# Designing a nanobody against a DUF2493 domain-containing protein

Target: MTFNIGNDFRVIIAGGRDFNNYDVLYQCAKWALLNYIHSDIPITIVSGTARGADSLGESFAKDNSFSILPIPADWKRYGKKAGYLRNAEMAKHANALIAFWDGHSRGTRHMIDLAYKHNLEVLIFDYQGNLNRGD

Starting nanobody, numbered sequentially along the chain: QVQLVESGGGLVQAGGSLRLSCAASGSTSGIYSMGWYRQAPGKQRELVAAIAIFGITDYGDFVKGRFTISRGNAKNTVYLQMNSLSVEDTAVYYCAALVIRRSGNEETYWGQGTQVTVSS

Computed backbone of the complex, before any changes:
Amino acid sequence: MTFNIGNDFRVIIAGGRDFNNYDVLYQCAKWALLNYIHSDIPITIVSGTARGADSLGESFAKDNSFSILPIPADWKRYGKKAGYLRNAEMAKHANALIAFWDGHSRGTRHMIDLAYKHNLEVLIFDYQGNLNRGD
Amino acid sequence: QVQLVESGGGLVQAGGSLRLSCAASGSTSGIYSMGWYRQAPGKQRELVAAIAIFGITDYGDFVKGRFTISRGNAKNTVYLQMNSLSVEDTAVYYCAALVIRRSGNEETYWGQGTQVTVSS
């Protein structure tokens, strides 16, 4: 499966389940998407539907009237592998990743690694909104 | 305060190629677009090419596929590959960086410019 080749730009917003700062997410995501927002290209937020950054990313989409593509983990079918498989599926449907990472979460690291493997554009923010920094 | 350093300009025969590069330093964290504008004497500065964070590009209409903007591995460096140059491409080429700060302030930074001269 290739990147979405339709008319929209698809971006994963992901990160720690303990990330709860919507203001930071909003400012970072708005900045990252500024050129697409100023274009006629529709934006779709790809969500793993988890708590934390995923949920705040969905709120960001709603507040800006962007489409949401939910890709939930199937815990019933795949058990402890469900999160891994969900992250792989998200990477197949997206052009970019905006991640909020404490520098330690293994689930977020896995999503980041998959994004690089699938040649997505990647931005990693710490919980204070600093780009590519672990504080 | 962003500093931009261009290189790669010079004299080239018509039909030839040049590659411009620009590196940004300083307070670069808010850069959302980098690219090149050009200005010939007596004319207004015009967009040549720009590239944004997530790779969206924009080109001036006169480029007509001859130029390609790309980003270096360090994301604060951009390159402009200029092919099939003609005398009308003679101008000073300026690197530009567009910045939005967390305060919401928008800023534009310019390099000193590099001369491109195309001889017939």

All structures and outcomes here are computed predictions, not laboratory measurements.

## The CDR1 and CDR2 side chains

Q: What does Y32->D do in the binder's CDR1?

A: It gives a poorer predicted binder, so Y32 stays. The tyrosine rests against target helix residues L34 and N35, whereas the aspartate variant cannot be placed reliably. A short, charged group probably covers that surface less well.

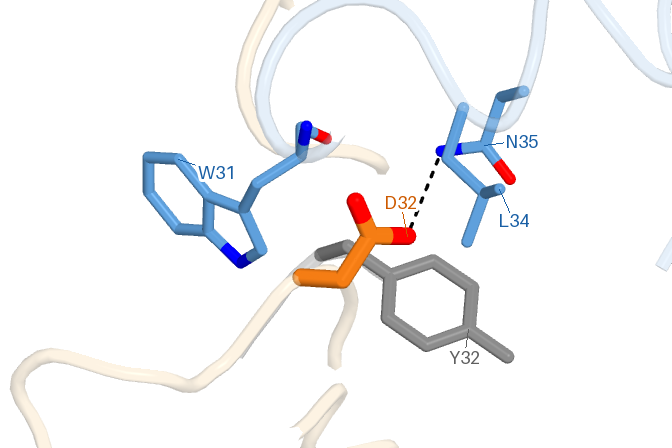
Y32->D near target W31, L34 and N35, with the old side chain gray, the new one orange and target residues blue. Throughout, dashed lines are the polar contacts of just the one model drawn; the discussion ignores those that don't recur across predictions.

Q: How does F54->K fare in CDR2?

A: The variant is a poorer predicted binder and is dropped. Binder F54 fills a largely nonpolar pocket formed by target F9, A32, L33, A96, I98, E121 and L123. Lysine yields no dependable pose, perhaps because burying its charge is costly even near E121.

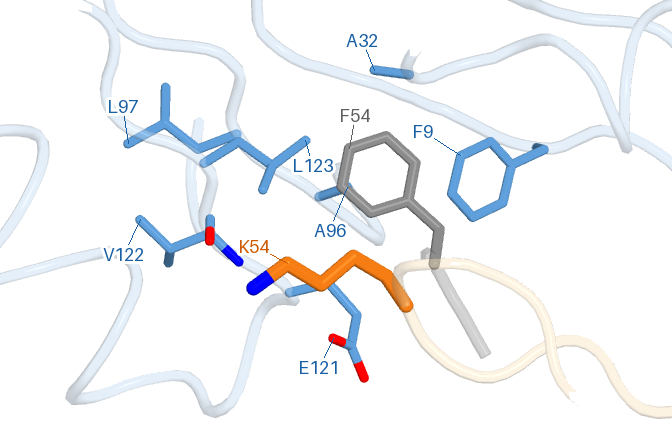
F54->K overlaid on the earlier pose, with target F9, A32, E121 and L123.

Q: And next door, I53->L?

A: Leucine makes a poorer predicted binder and is not kept. Isoleucine touches target W31, A32 and L123, while the variant's placement is uncertain. The two side chains are isomers, which suggests that shape matters here.

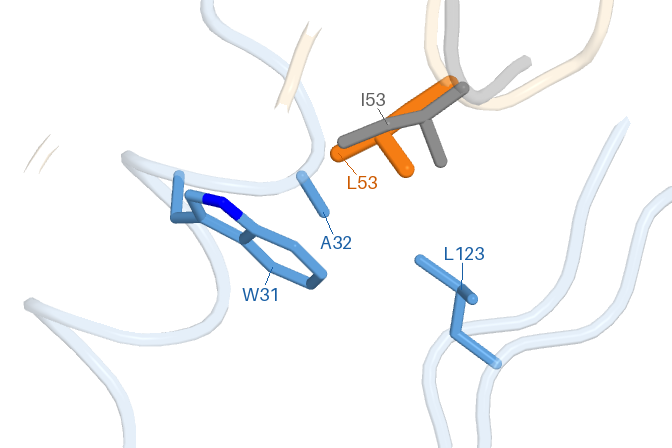
I53->L beside target W31, A32 and L123.

Q: What comes of I31->Y in CDR1?

A: The result is a poorer predicted binder, so I31 remains. Isoleucine only grazes target W31, and no clear pose emerges with tyrosine. That faint contact does not explain the loss.

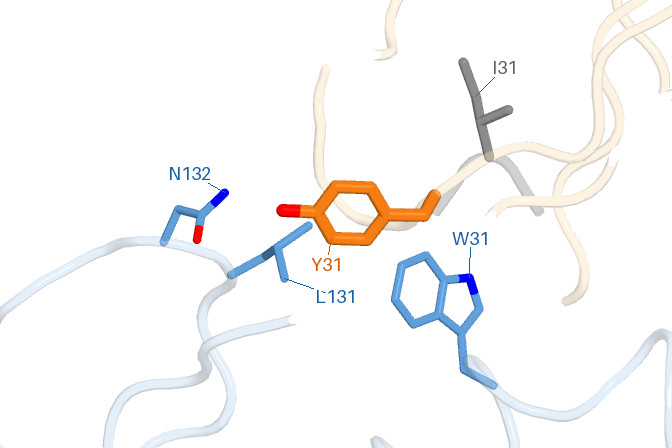
I31->Y overlaid on the earlier pose, with target W31, L131 and N132.

Q: What about F54->N?

A: This is a poorer predicted binder, leaving the start as the best design so far. The ring that filled the target pocket becomes a small amide, and the complex is no longer modelled with confidence. Even uncharged polarity seems ill suited here.

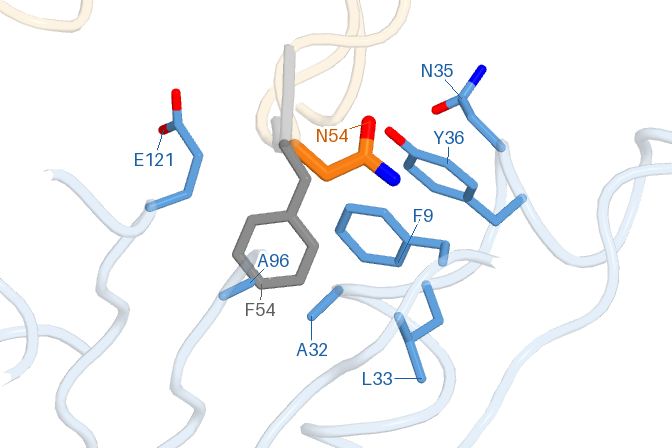
F54->N overlaid on the earlier pose, with target F9, A32, L33 and A96.

Q: How does I53->V compare?

A: Valine gives a better predicted binder and is carried forward. It keeps target W31 and A32 but gives up L123, while binder I56 gains contact with target F3. Valine branches close to the backbone like isoleucine, and unlike leucine, so a compact version of that shape may fit best.

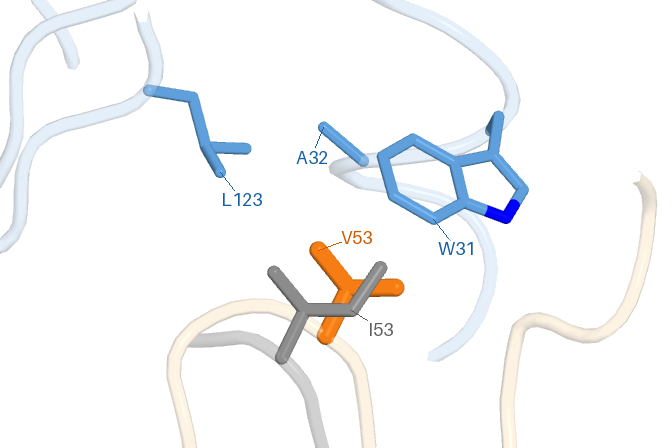
I53->V beside target W31, A32 and L123.

Q: With V53 in place, what does F54->R do?

A: It makes a far poorer predicted binder and is discarded. Phenylalanine's pocket contacts give way to an uncertain pose. Arginine has a flat end, but its charge and length probably suit the nonpolar lining badly.

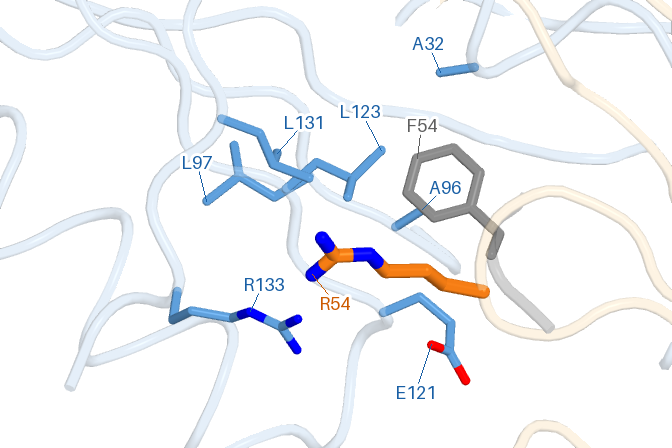
F54->R overlaid on the earlier pose, with target A32, A96, E121 and L123.

Q: And the opposite charge, F54->D?

A: This too is a far poorer predicted binder, so F54 stays. No trustworthy pose is found. Aspartate would likely leave much of the ring's space empty while bringing negative charge near target E121.

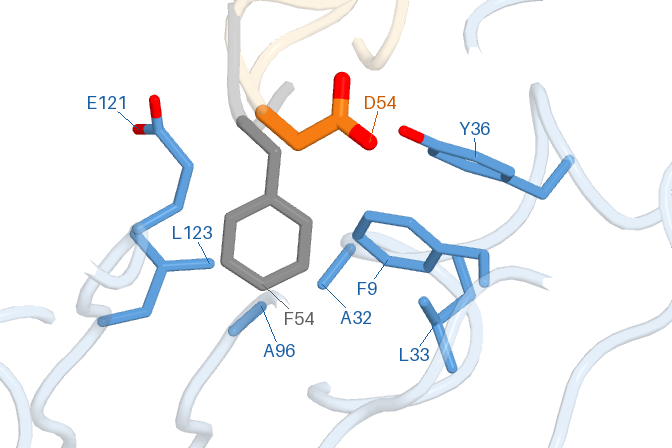
F54->D overlaid on the earlier pose, with target F9, L33, E121 and L123.

## Around the target helix and E121

Q: What follows from S33->L in CDR1?

A: Predicted binding is about the same, and S33 is retained. Serine hydrogen-bonds to target N35, whereas leucine has no lasting target contact. Binder A52 also loses N35, but binder I56 now touches it, binder Y32 bonds to its backbone, and the backbone of binder I100 bonds to target W31. These changes may cancel out.

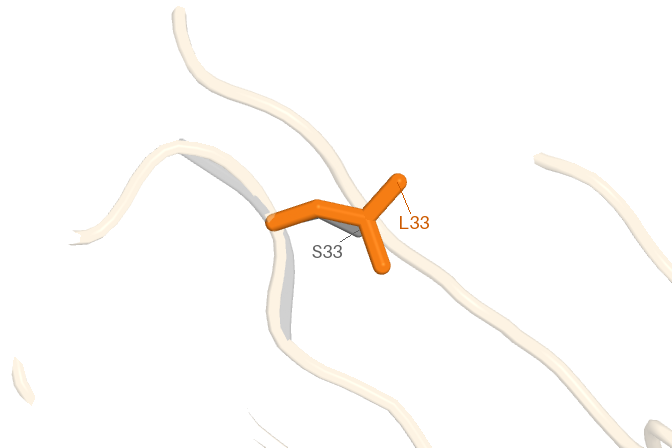
S33->L, with the old binder overlaid on the new pose and no target residue near enough to draw.

Q: How does V53->S turn out?

A: Serine yields a poorer predicted binder, so valine is kept. Valine lies against target W31 and A32, while the serine variant lacks a reliable pose. A small hydroxyl side chain probably offers too little nonpolar surface.

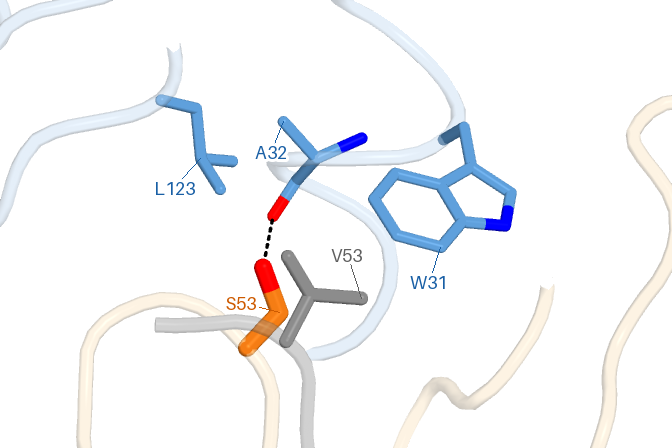
V53->S beside target W31, A32 and L123.

Q: What does G55->S do in CDR2?

A: It produces a better predicted binder, now the best design so far. Glycine has no consistent target contact, but serine donates a hydrogen bond to target E121 at the pocket's edge, a plausible source of the gain. Elsewhere, binder Y32 bonds to the backbone of target N35, and binder K75 meets target R133. Binder I56 trades target F3 for N35, which binder A52 leaves.

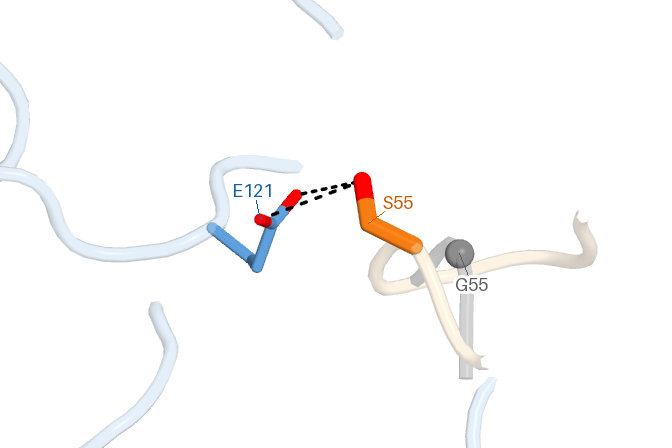
G55->S beside target E121.

Q: What happens with the neighboring substitution, I56->F?

A: This step gives a far better predicted binder and is adopted. Isoleucine touches target N35 and Y36, and phenylalanine keeps both while reaching S39. The backbone of binder F54 also gains a hydrogen bond to target Y36. The broad ring appears to cover the helix end more fully, outweighing the contacts that binder K75 and I100 lose with target R133 and L34, respectively.

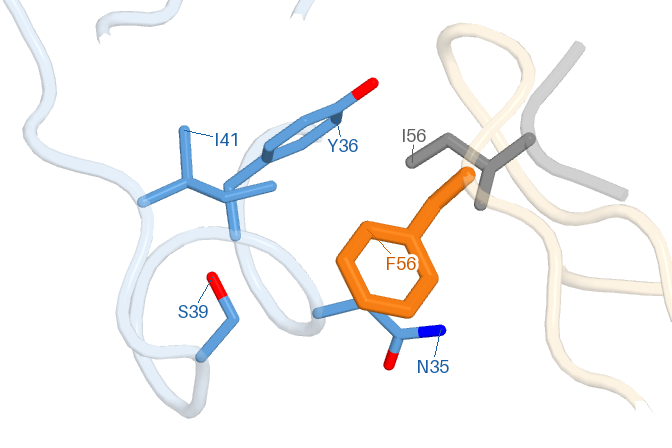
I56->F beside target N35, Y36, S39 and I41.

Q: With S55 and F56 present, how does F54->E fare?

A: Glutamate makes a far poorer predicted binder and is set aside. Binder F54 has both its pocket contacts and the backbone bond to target Y36, but the variant cannot be confidently positioned. Buried charge close to target E121 is a likely cause.

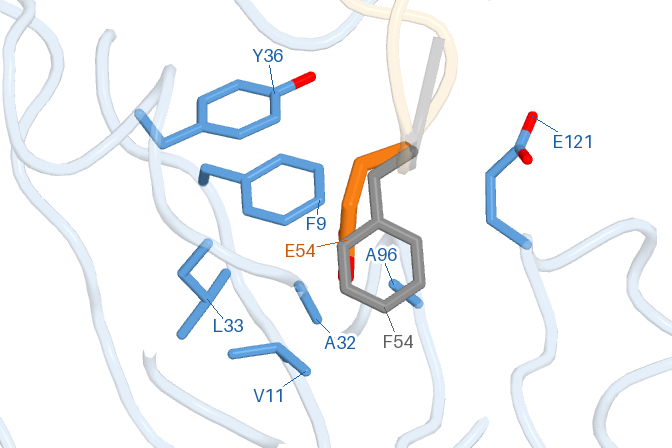
F54->E overlaid on the earlier pose, with target F9, V11, Y36 and E121.

Q: What about the nonpolar substitution F54->V?

A: It is a far poorer predicted binder, and F54 remains. Valine still touches target F9, A32, E121 and L123 and lies against Y36, but loses L33, A96, I98 and the bond to Y36. The pose shifts, costing binder Y32 and I100 hydrogen bonds to the target helix, although binder I31, Y32 and A52 find new contacts. Valine seems too small to fill the pocket.

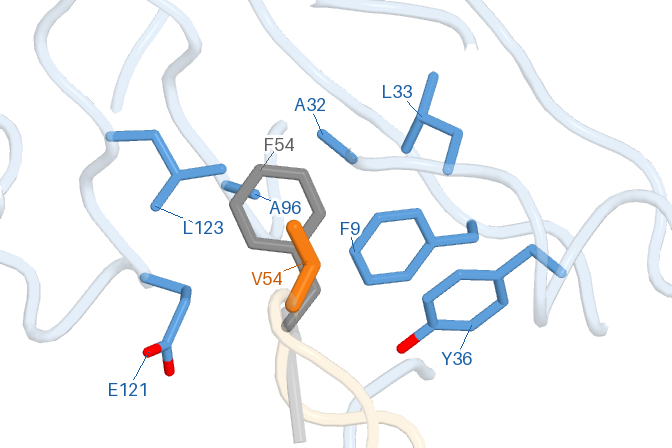
F54->V among target F9, A32, L33, Y36, A96, E121 and L123.

## The surface around target W31 and G129

Q: What is the effect of Y32->M?

A: Methionine gives a better predicted binder and is carried forward. Tyrosine contacts target W31, L34 and N35 and hydrogen-bonds to their backbones, while methionine simply rests on W31 and L34. The contacts alone do not explain the gain. A flexible, nonpolar chain may fit this patch better than either tyrosine or aspartate.

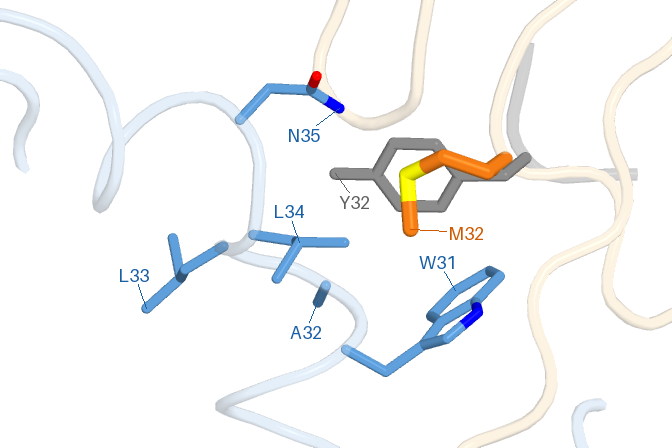
Y32->M beside target W31, A32, L33, L34 and N35.

Q: What does R102->S do in CDR3?

A: Predicted binding is essentially unchanged, and R102 stays. Arginine touches target G129 and hydrogen-bonds to its backbone, whereas serine makes no persistent contact. That loop interaction apparently contributes little.

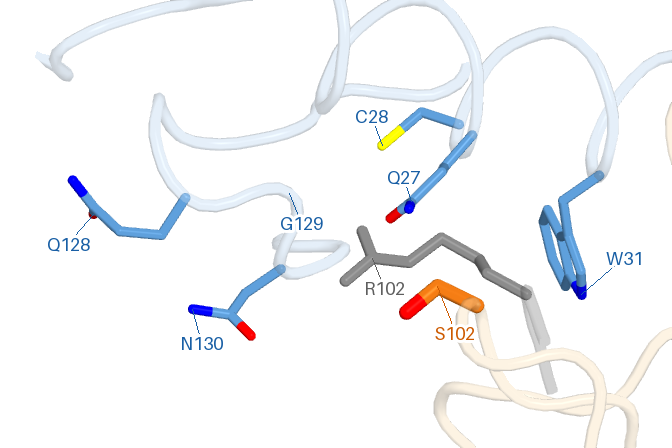
R102->S near target W31, Q128, G129 and N130.

## The whole interface

The best design overall combines Y32->M, I53->V, G55->S and I56->F, and is a far better predicted binder than the start.

Final nanobody: QVQLVESGGGLVQAGGSLRLSCAASGSTSGIMSMGWYRQAPGKQRELVAAIAVFSFTDYGDFVKGRFTISRGNAKNTVYLQMNSLSVEDTAVYYCAALVIRRSGNEETYWGQGTQVTVSS

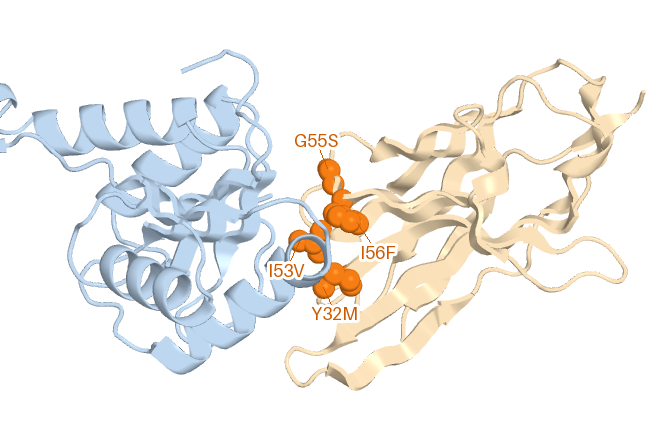
The final complex, with the target pale blue, the binder pale orange and side chains that differ from the start as orange spheres.

The predictions favor an interface centered on the binder's CDR2. Phenylalanine at 54 fills the target pocket lined by F9, L33, A96 and I98. Around it, they prefer compact, branched valine at 53 against target W31 and A32, a small hydrogen-bond donor at 55 facing target E121, and an aromatic ring at 56 across target N35, Y36 and S39.

In CDR1, flexible, nonpolar methionine at 32 is favored over target W31 and L34. The backbones of binder T28 and I100 add modelled hydrogen bonds to target R133 and W31, respectively, while binder positions 33 and 102 each tolerate the one substitution tried. The predictions argue against charged, polar or small side chains at 54, leucine or serine at 53, aspartate at 32 and tyrosine at 31.